# Editing a minibinder against a DUF4398 protein

The target is a DUF4398 domain-containing protein from Methylicorpusculum.

Target sequence: MLIRRIFRPTLLNRFFLFPVYSLVVSCTGTPPPYEEITRSSYVIEEAQEDGAQIHAPLELRQAHQTLEKAQQALKDERYEEARNLASVAEIEAELAKSKTEAIKNKQAAEDIQESILVLKQESLRYQSIKQ

Starting binder sequence: LEELIERAREFLEEVIDYANDAIEALENSDFDEETMELYMEQLGKARRNVASAKRIYRKAKRLEKRA

This is the structural model for those sequences.
Amino acid sequence: MLIRRIFRPTLLNRFFLFPVYSLVVSCTGTPPPYEEITRSSYVIEEAQEDGAQIHAPLELRQAHQTLEKAQQALKDERYEEARNLASVAEIEAELAKSKTEAIKNKQAAEDIQESILVLKQESLRYQSIKQ
Amino acid sequence: LEELIERAREFLEEVIDYANDAIEALENSDFDEETMELYMEQLGKARRNVASAKRIYRKAKRLEKRA
């Protein structure tokens, strides 16, 4: 009976396909930069919450545009380019956030100085009237 | 990238100038003790702004070296 011998070569052929499948799963190229894009989006949101659209609108716009380019590159499977653009977008967002904080701090310090100047001017005006 | 590095450098210079102006204003002011404490807190924030600007500039420079 030769049926058993024919069936064995078919089973061997199935096991041969498993090693090929494993090799395909083992990617050696640049991985998709999902983490980098997500982190960049998060930093942009933080900058907006801090008021970057008021205080650093150029830097915030640049971060948004760079992230959009990163997402397009990801969609096109250009992973190295997408990762680099996401890194640039993150730094642009950090710049927007830091500039916003610095402007707010500068304004607070100037408000203290202006309050003193106004009091001095009012004192001089009162002197002028009293004379 | 090059544009980002230049903008980060400009920001660092601006924040350093702001911190120096704030120190000069403190030295030339007749703040009372309560107002002085508020202004000293703002100087502390200015110092943190400089540190943040340095970090951003270094990150941009490191990214340039990888490119």

Every structure and every effect on binding described here comes from computation, with nothing measured in an experiment.

## Along the target's helical face

Step 1. What happens when the binder takes two edits, Ala25 to Glu and Gln42 to Leu?

Result: A predicted gain. On the binder's first helix, Ala25 only grazes the target's Gln113, while the longer glutamate hydrogen bonds to it. On the second helix, Leu42 keeps the glutamine's contact with target Ala109 but lets go of Ile112. Either the new bond or a greasier partner for Ala109 could be responsible. Both edits enter the template, the best design so far, on which each new step builds.

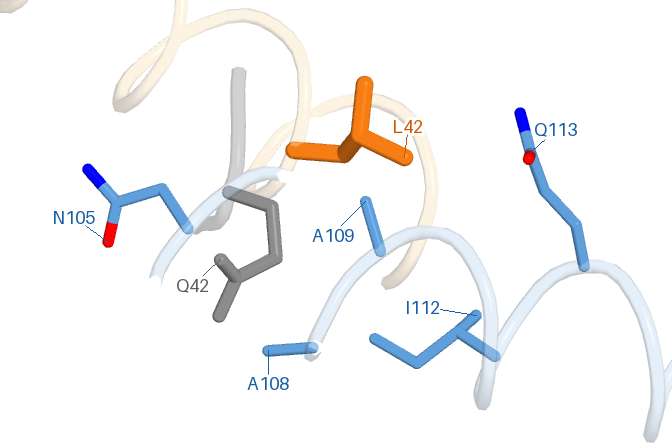
Gln42 to Leu, with the old side chain in gray, the new one in orange, and target residues including Ala109 and Ile112 in blue. Each close-up shows one of several predicted models, with close polar atoms joined by dashes; the text counts only contacts that most of the models share.

Step 2. How does the second helix take Leu42 to Ser, Asn49 to Leu and Leu63 to Glu?

Result: A large predicted loss, with no reliable placement of the binder. In the template, Asn49 hydrogen bonds to target Asn105, which a leucine side chain cannot do. Binder Leu63 lies against the target's Ser87, Val88 and Ile91, a mostly nonpolar patch that probably suits glutamate poorly. Serine also offers target Ala109 less surface than Leu42 does.

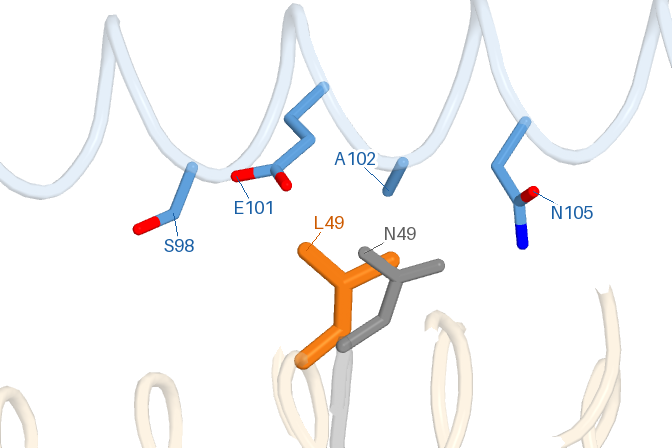
Asn49 to Leu beside the target's Ala102 and Asn105.

Step 3. What about Ala8 to Phe with Phe11 to Ala, which moves a ring one helical turn?

Result: The predicted loss is large. Binder Phe11 covers the target's Leu95, Ser98, Lys99 and Ala102, and alanine holds none of them. Phe8 reaches target Leu95 and Lys99, more than Ala8 does, but the binder shifts and loses contacts on both helices. The relocated ring seems a poor substitute.

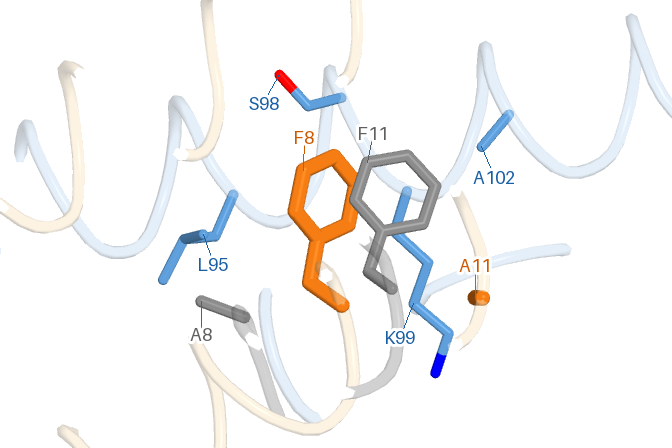
Phe11 to Ala and Ala8 to Phe near the target's Leu95, Ser98, Lys99 and Ala102.

Step 4. How do Phe11 to Glu and Lys45 to Tyr fare?

Result: They bring a large predicted loss and leave the binder's position uncertain. Glutamate would put a charge where the ring covers target Leu95, and burying a charge is usually costly. Tyrosine also replaces a flexible lysine resting on target Asn105, so the blame may be shared.

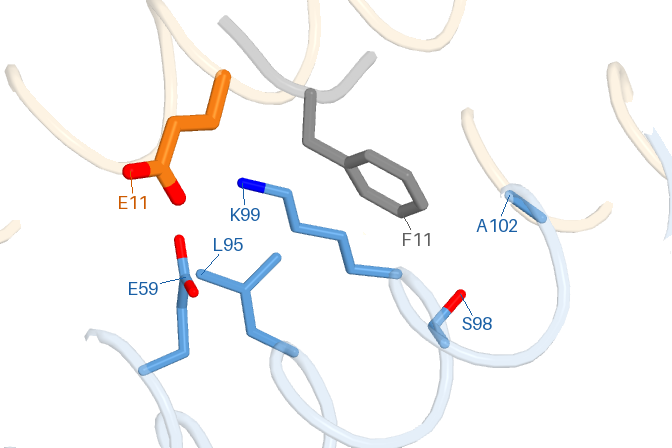
Phe11 to Glu, with target residues including Glu59, Leu95 and Lys99.

Step 5. What follows from Phe11 to Ser and Tyr39 to Leu?

Result: A large predicted loss, and no trustworthy model of the complex. The binder gives up two rings, one over the target's Leu95 patch and one against its Gln113 and Ile116. The smaller replacements probably leave both areas underfilled.

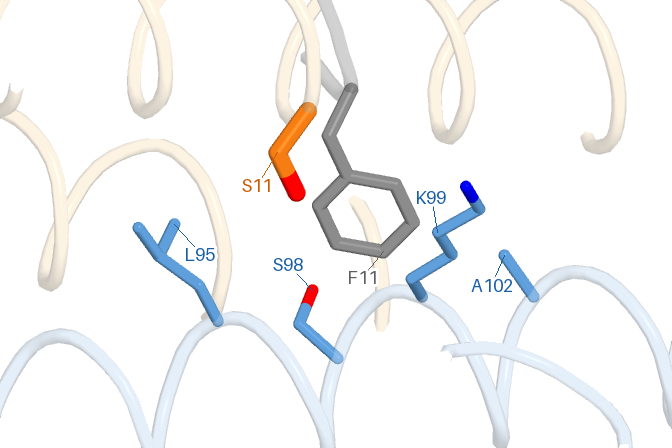
Phe11 to Ser facing the target's Leu95, Ser98, Lys99 and Ala102.

Step 6. What do two new charges, Leu38 to Glu and Leu42 to Lys, do on the second helix?

Result: Predicted binding suffers a large loss. Leu38 touches target Ile112, whereas Glu38 finds no lasting partner. Lys42 leans on that isoleucine in place of target Ala109, and the hydrogen bonds to target Gln113 and Ser98 disappear. Charges plausibly make poor neighbours for this nonpolar stretch.

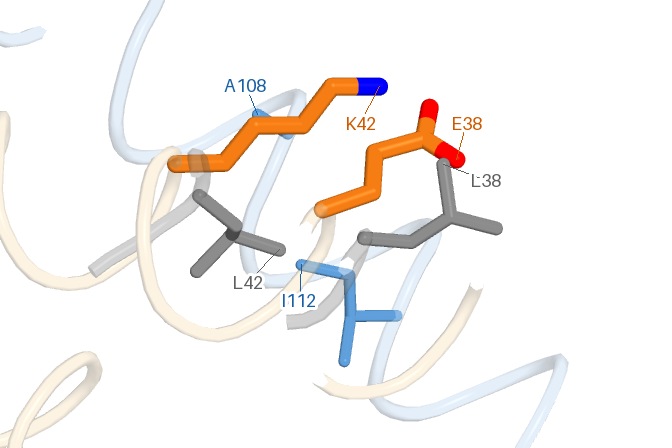
Leu42 to Lys and Leu38 to Glu by the target's Ala108 and Ile112.

Step 7. How does the middle of the interface respond to Val15 to Trp and Asn49 to Trp?

Result: With a large predicted loss. In the template, Val15 brushes target Ala102, and Asn49 sits against it while bonding to target Asn105. Two tryptophans may crowd this spot, though the variant yields no dependable structure to show it.

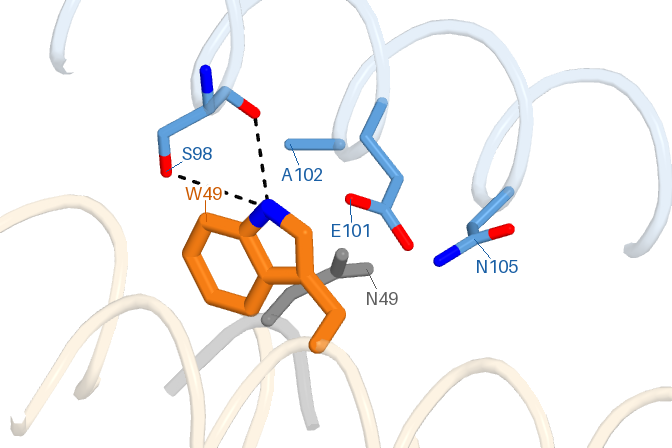
Asn49 to Trp with the target's Ser98, Glu101, Ala102 and Asn105.

Step 8. What comes of Leu1 to Met, Arg55 to Ala and Ile56 to Phe?

Result: A large predicted loss, again without a convincing bound arrangement. Binder Leu1 hardly reaches target Val88 and Arg55 has no regular partner, but Ile56 nestles against target Glu94 and Leu95. That makes the larger ring at 56 the likeliest culprit, although it is not tested alone.

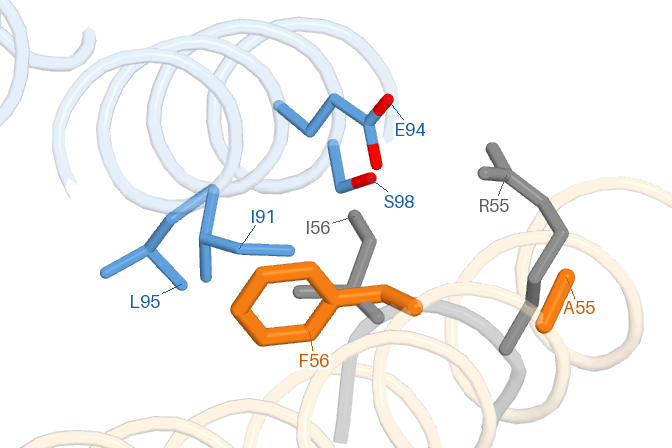
Ile56 to Phe and Arg55 to Ala near the target's Ile91, Glu94 and Leu95.

## Around the target's charged side chains

Step 9. What is the effect of Phe11 to His, Tyr18 to Asp and Leu26 to Ala, all on the first helix?

Result: A predicted gain. His11 keeps a flat ring against the target's Leu95, Ser98 and Lys99, giving up Ala102 but adding a hydrogen bond to Ser98. Tyr18 simply rests on target Lys106, whereas the negative Asp18 also forms a salt bridge with it. Binder position 26 has no steady contact either way.

Elsewhere, binder Phe31 meets target Ile116 and binder Tyr39 meets target Ala109, while the binder's Glu25, Asn49 and Ser52 lose hydrogen bonds. The new polar pairings at 11 and 18 may explain the gain, but their shares cannot be separated. All three edits join the template.

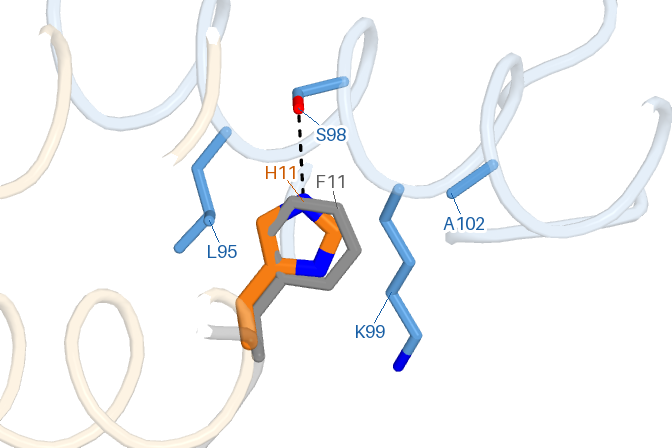
Phe11 to His among the target's Leu95, Ser98, Lys99 and Ala102.

Step 10. Where do Arg7 to Glu, Glu25 to Leu and Leu38 to Lys lead?

Result: To a predicted loss. The template's Arg7 forms a salt bridge with target Glu59. Glu7 touches target Leu95 but puts a negative charge beside that same glutamate, so repulsion is a reasonable suspect. The other edits change less: Leu25 still meets target Gln113, and Lys38, like the leucine, only skims target Ile112.

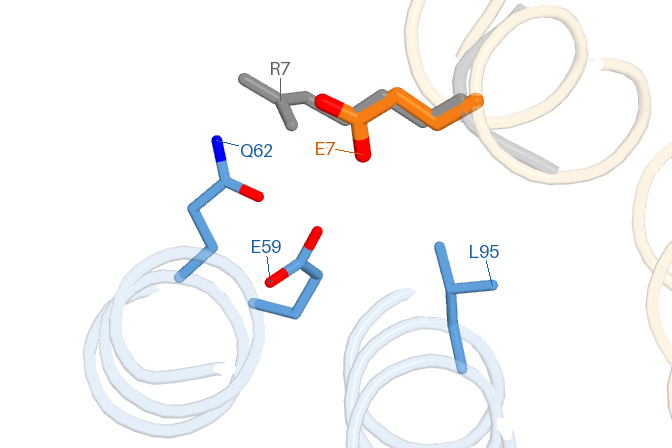
Arg7 to Glu next to the target's Glu59, Gln62 and Leu95.

Step 11. And Arg7 to Met, paired with Ala46 to Thr?

Result: Predicted binding is essentially unchanged. Met7 trades the salt bridge for packing against target Glu59 and Leu95, while position 46 stays at the fringe of target Asn105. Binder Asn49 gains hydrogen bonds to target Ser98, and binder Leu42 loses its backbone bond to target Asn105. These exchanges appear to cancel, and the template stays as it is.

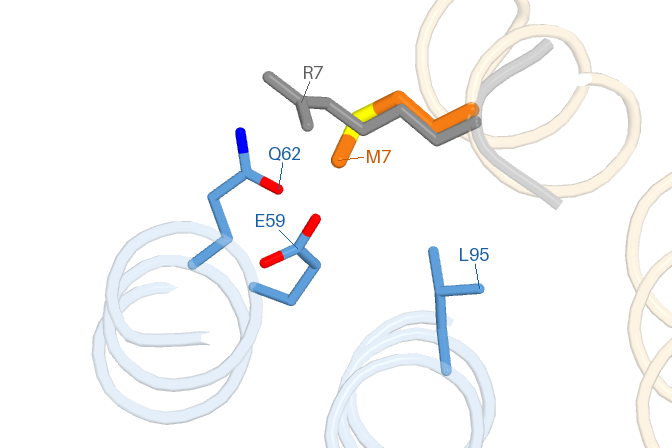
Arg7 to Met alongside the target's Glu59, Gln62 and Leu95.

Step 12. How do Glu25 to Ser, Thr35 to Phe and Lys59 to Asn work out?

Result: They give a predicted loss. The binder's Lys59 forms salt bridges with the target's Glu90 and Glu94, and neutral asparagine keeps only the contact with target Ile91. Ser25 hydrogen bonds to target Gln113. Phe35 extends from target Ile116 to Leu119, but binder Tyr39 slips off target Ala109 and Ile112. The missing bridges or the displaced tyrosine could outweigh the additions.

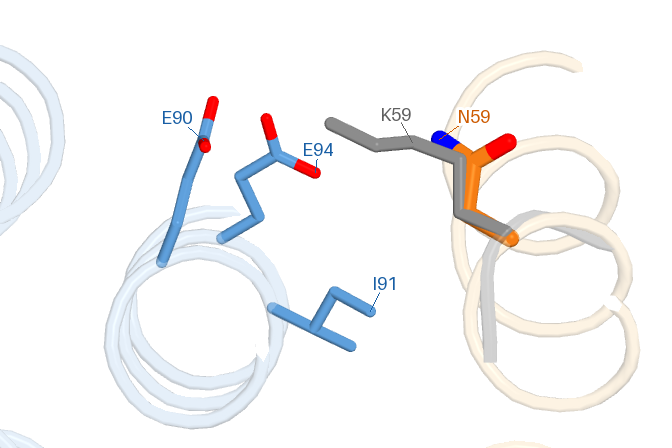
Binder Lys59 to Asn opposite the target's Glu90, Ile91 and Glu94.

Step 13. What happens with Phe31 to Asp, Ala46 to Arg and Asn49 to Phe?

Result: A large predicted loss. In the binder's loop, Asp31 abandons the ring's contact with target Ile116 and scarcely reaches Lys120. Yet Arg46 gains a hydrogen bond to target Asn105, and Phe49 spreads from target Ala102 onto Glu101 and Asn105. Lost loop packing or a greasy ring among polar neighbours may matter, but the contacts do not explain so steep a drop.

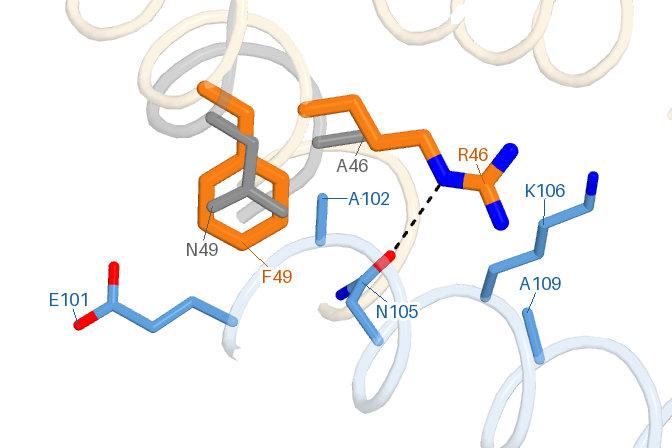
Asn49 to Phe and Ala46 to Arg, with target residues including Glu101, Ala102 and Asn105.

Step 14. What about Asp18 to Glu, Tyr39 to Leu and Lys59 to Arg?

Result: The set produces a large predicted loss. Tyr39 spans the target's Ala109, Ile112 and Gln113 and hydrogen bonds to the last, while Leu39 holds none of them. Glu18 still touches target Lys106 but lacks the salt bridge, despite keeping its charge. Binder Arg59 preserves the bridges to target Glu90 and Glu94, which points suspicion at the other two edits.

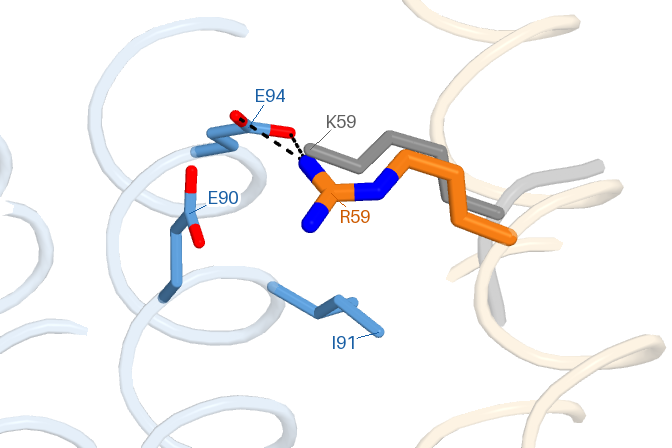
Binder Lys59 to Arg by the target's Glu90, Ile91 and Glu94.

## The outer turns of the helices

Step 15. How does the binder respond to Leu4 to Tyr, Glu25 to Asn and Leu42 to Ser?

Result: No appreciable predicted change. Tyr4 keeps target Ile91 and swaps Glu92 for Val88, and Asn25 stays on target Gln113. Ser42 gives up leucine's packing against target Ala108 and Ala109 but adds a side-chain hydrogen bond to Asn105. These positions seem to allow some variety, though none of the edits is carried forward.

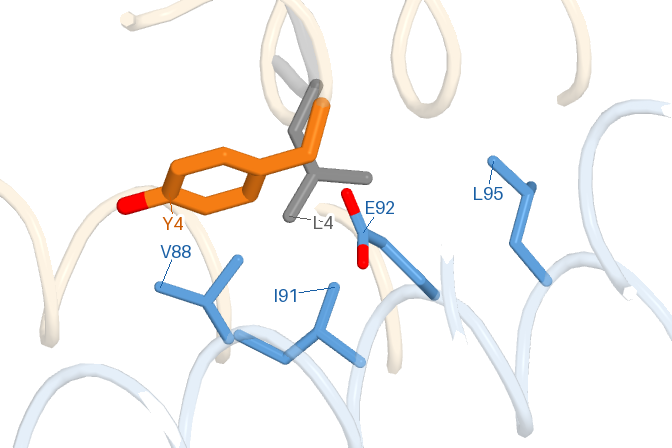
Leu4 to Tyr near the target's Val88, Ile91, Glu92 and Leu95.

Step 16. What does Arg7 to Met do alongside Thr35 to Tyr?

Result: This pair brings a predicted loss. Met7 replaces the salt bridge with packing on target Glu59, Gln62 and Leu95. Tyr35 retains threonine's contact with target Ile116, but binder Phe31 loses its own, and Tyr39 moves there from target Ala109 and Ile112. Since Met7 is tolerated in step 11 and Tyr39 moves similarly in step 12, a bulky ring at 35 probably disturbs its neighbours.

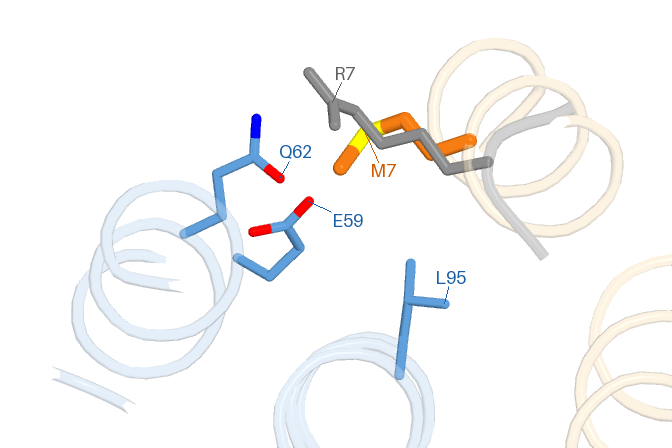
Arg7 to Met with the target's Glu59, Gln62 and Leu95.

Step 17. What follows from Leu4 to Gln, Ala8 to Tyr and Tyr39 to Leu?

Result: A large predicted loss. The binder shifts, with Gln4 leaving target Ile91 and Glu92 for Glu59 and Leu95. Tyr8 packs and hydrogen bonds around target Ser98 and Lys99, while binder His11 loses its hold on target Leu95 and Ser98, suggesting that the two rings compete for one patch. Leu39 retains only target Ile112.

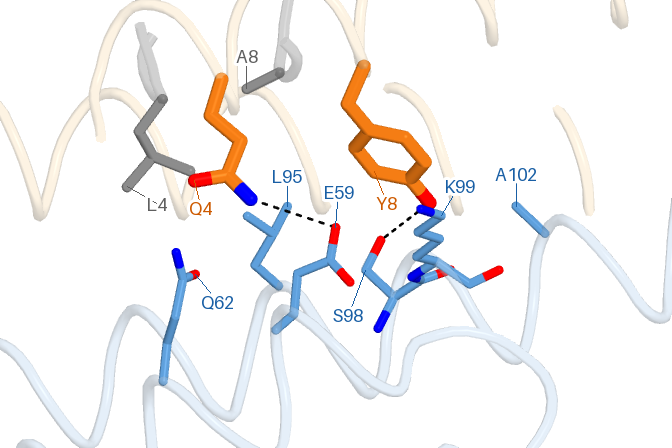
Ala8 to Tyr and Leu4 to Gln, with target residues including Glu59, Leu95, Ser98 and Lys99.

Step 18. How do Leu4 to Ile, Lys45 to Arg and Leu63 to Phe fare?

Result: The outcome is a predicted loss. Ile4 keeps target Glu92 but drops Ile91, and Arg45 rests on target Asn105 as lysine does. Phe63 keeps target Ser87 and Val88 but exchanges Ile91 for Asn84. Both leucine replacements thus leave the same hydrophobic residue, so shape may matter here even when the chemistry is similar.

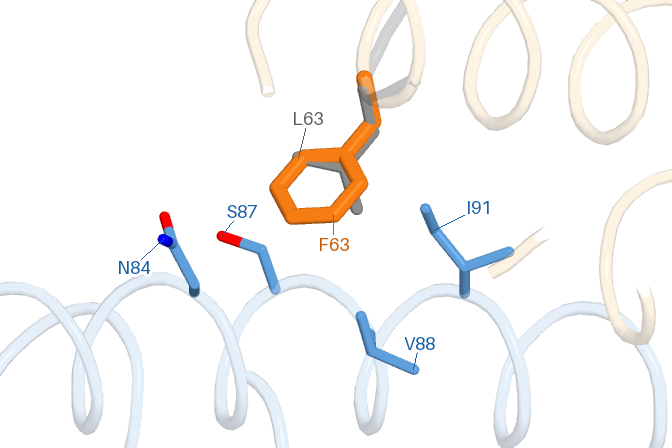
Leu63 to Phe beside the target's Asn84, Ser87, Val88 and Ile91.

## The whole interface

The best design is the template from step 9, a large predicted gain over the start. It carries Phe11 to His, Tyr18 to Asp, Ala25 to Glu, Leu26 to Ala and Gln42 to Leu.

Final binder sequence: LEELIERAREHLEEVIDDANDAIEEAENSDFDEETMELYMELLGKARRNVASAKRIYRKAKRLEKRA

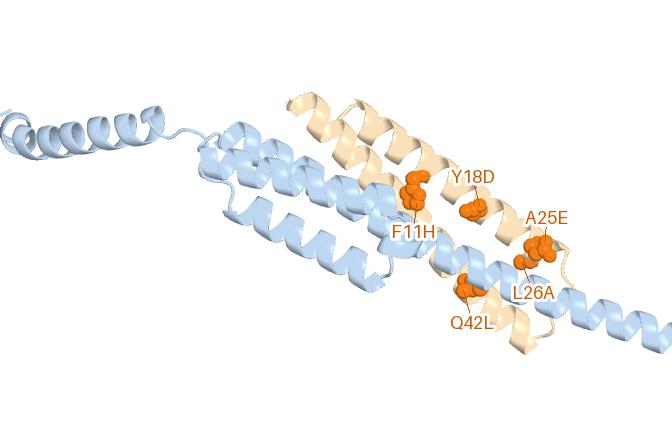
The final complex, with the target in pale blue, the binder in pale orange and the side chains that differ from the start as orange spheres.

Because every step combines edits, preferences at single positions are inferences. The predictions favor two rings on the binder: histidine or phenylalanine at 11, over the target's Leu95, Ser98 and Lys99, and tyrosine at 39, across its Ala109, Ile112 and Gln113. They also favor nonpolar cover at both ends, with binder Leu4 and Leu63 on target Ile91 and binder Phe31 on target Ile116.

The favored charges complement the target's: binder Asp18 for target Lys106, and a positive side chain at binder 59 for target Glu90 and Glu94. Binder position 7 accepts arginine or methionine beside target Glu59, and positions 25 and 42 leave some freedom.

The predictions argue against bulky replacements for the binder's Ala8, Thr35 and Asn49, an acid at 7, charges facing target Ile112, and removing the ring at 11 or 39. A larger side chain can add contacts of its own and still accompany a predicted loss, so check what its neighbours give up.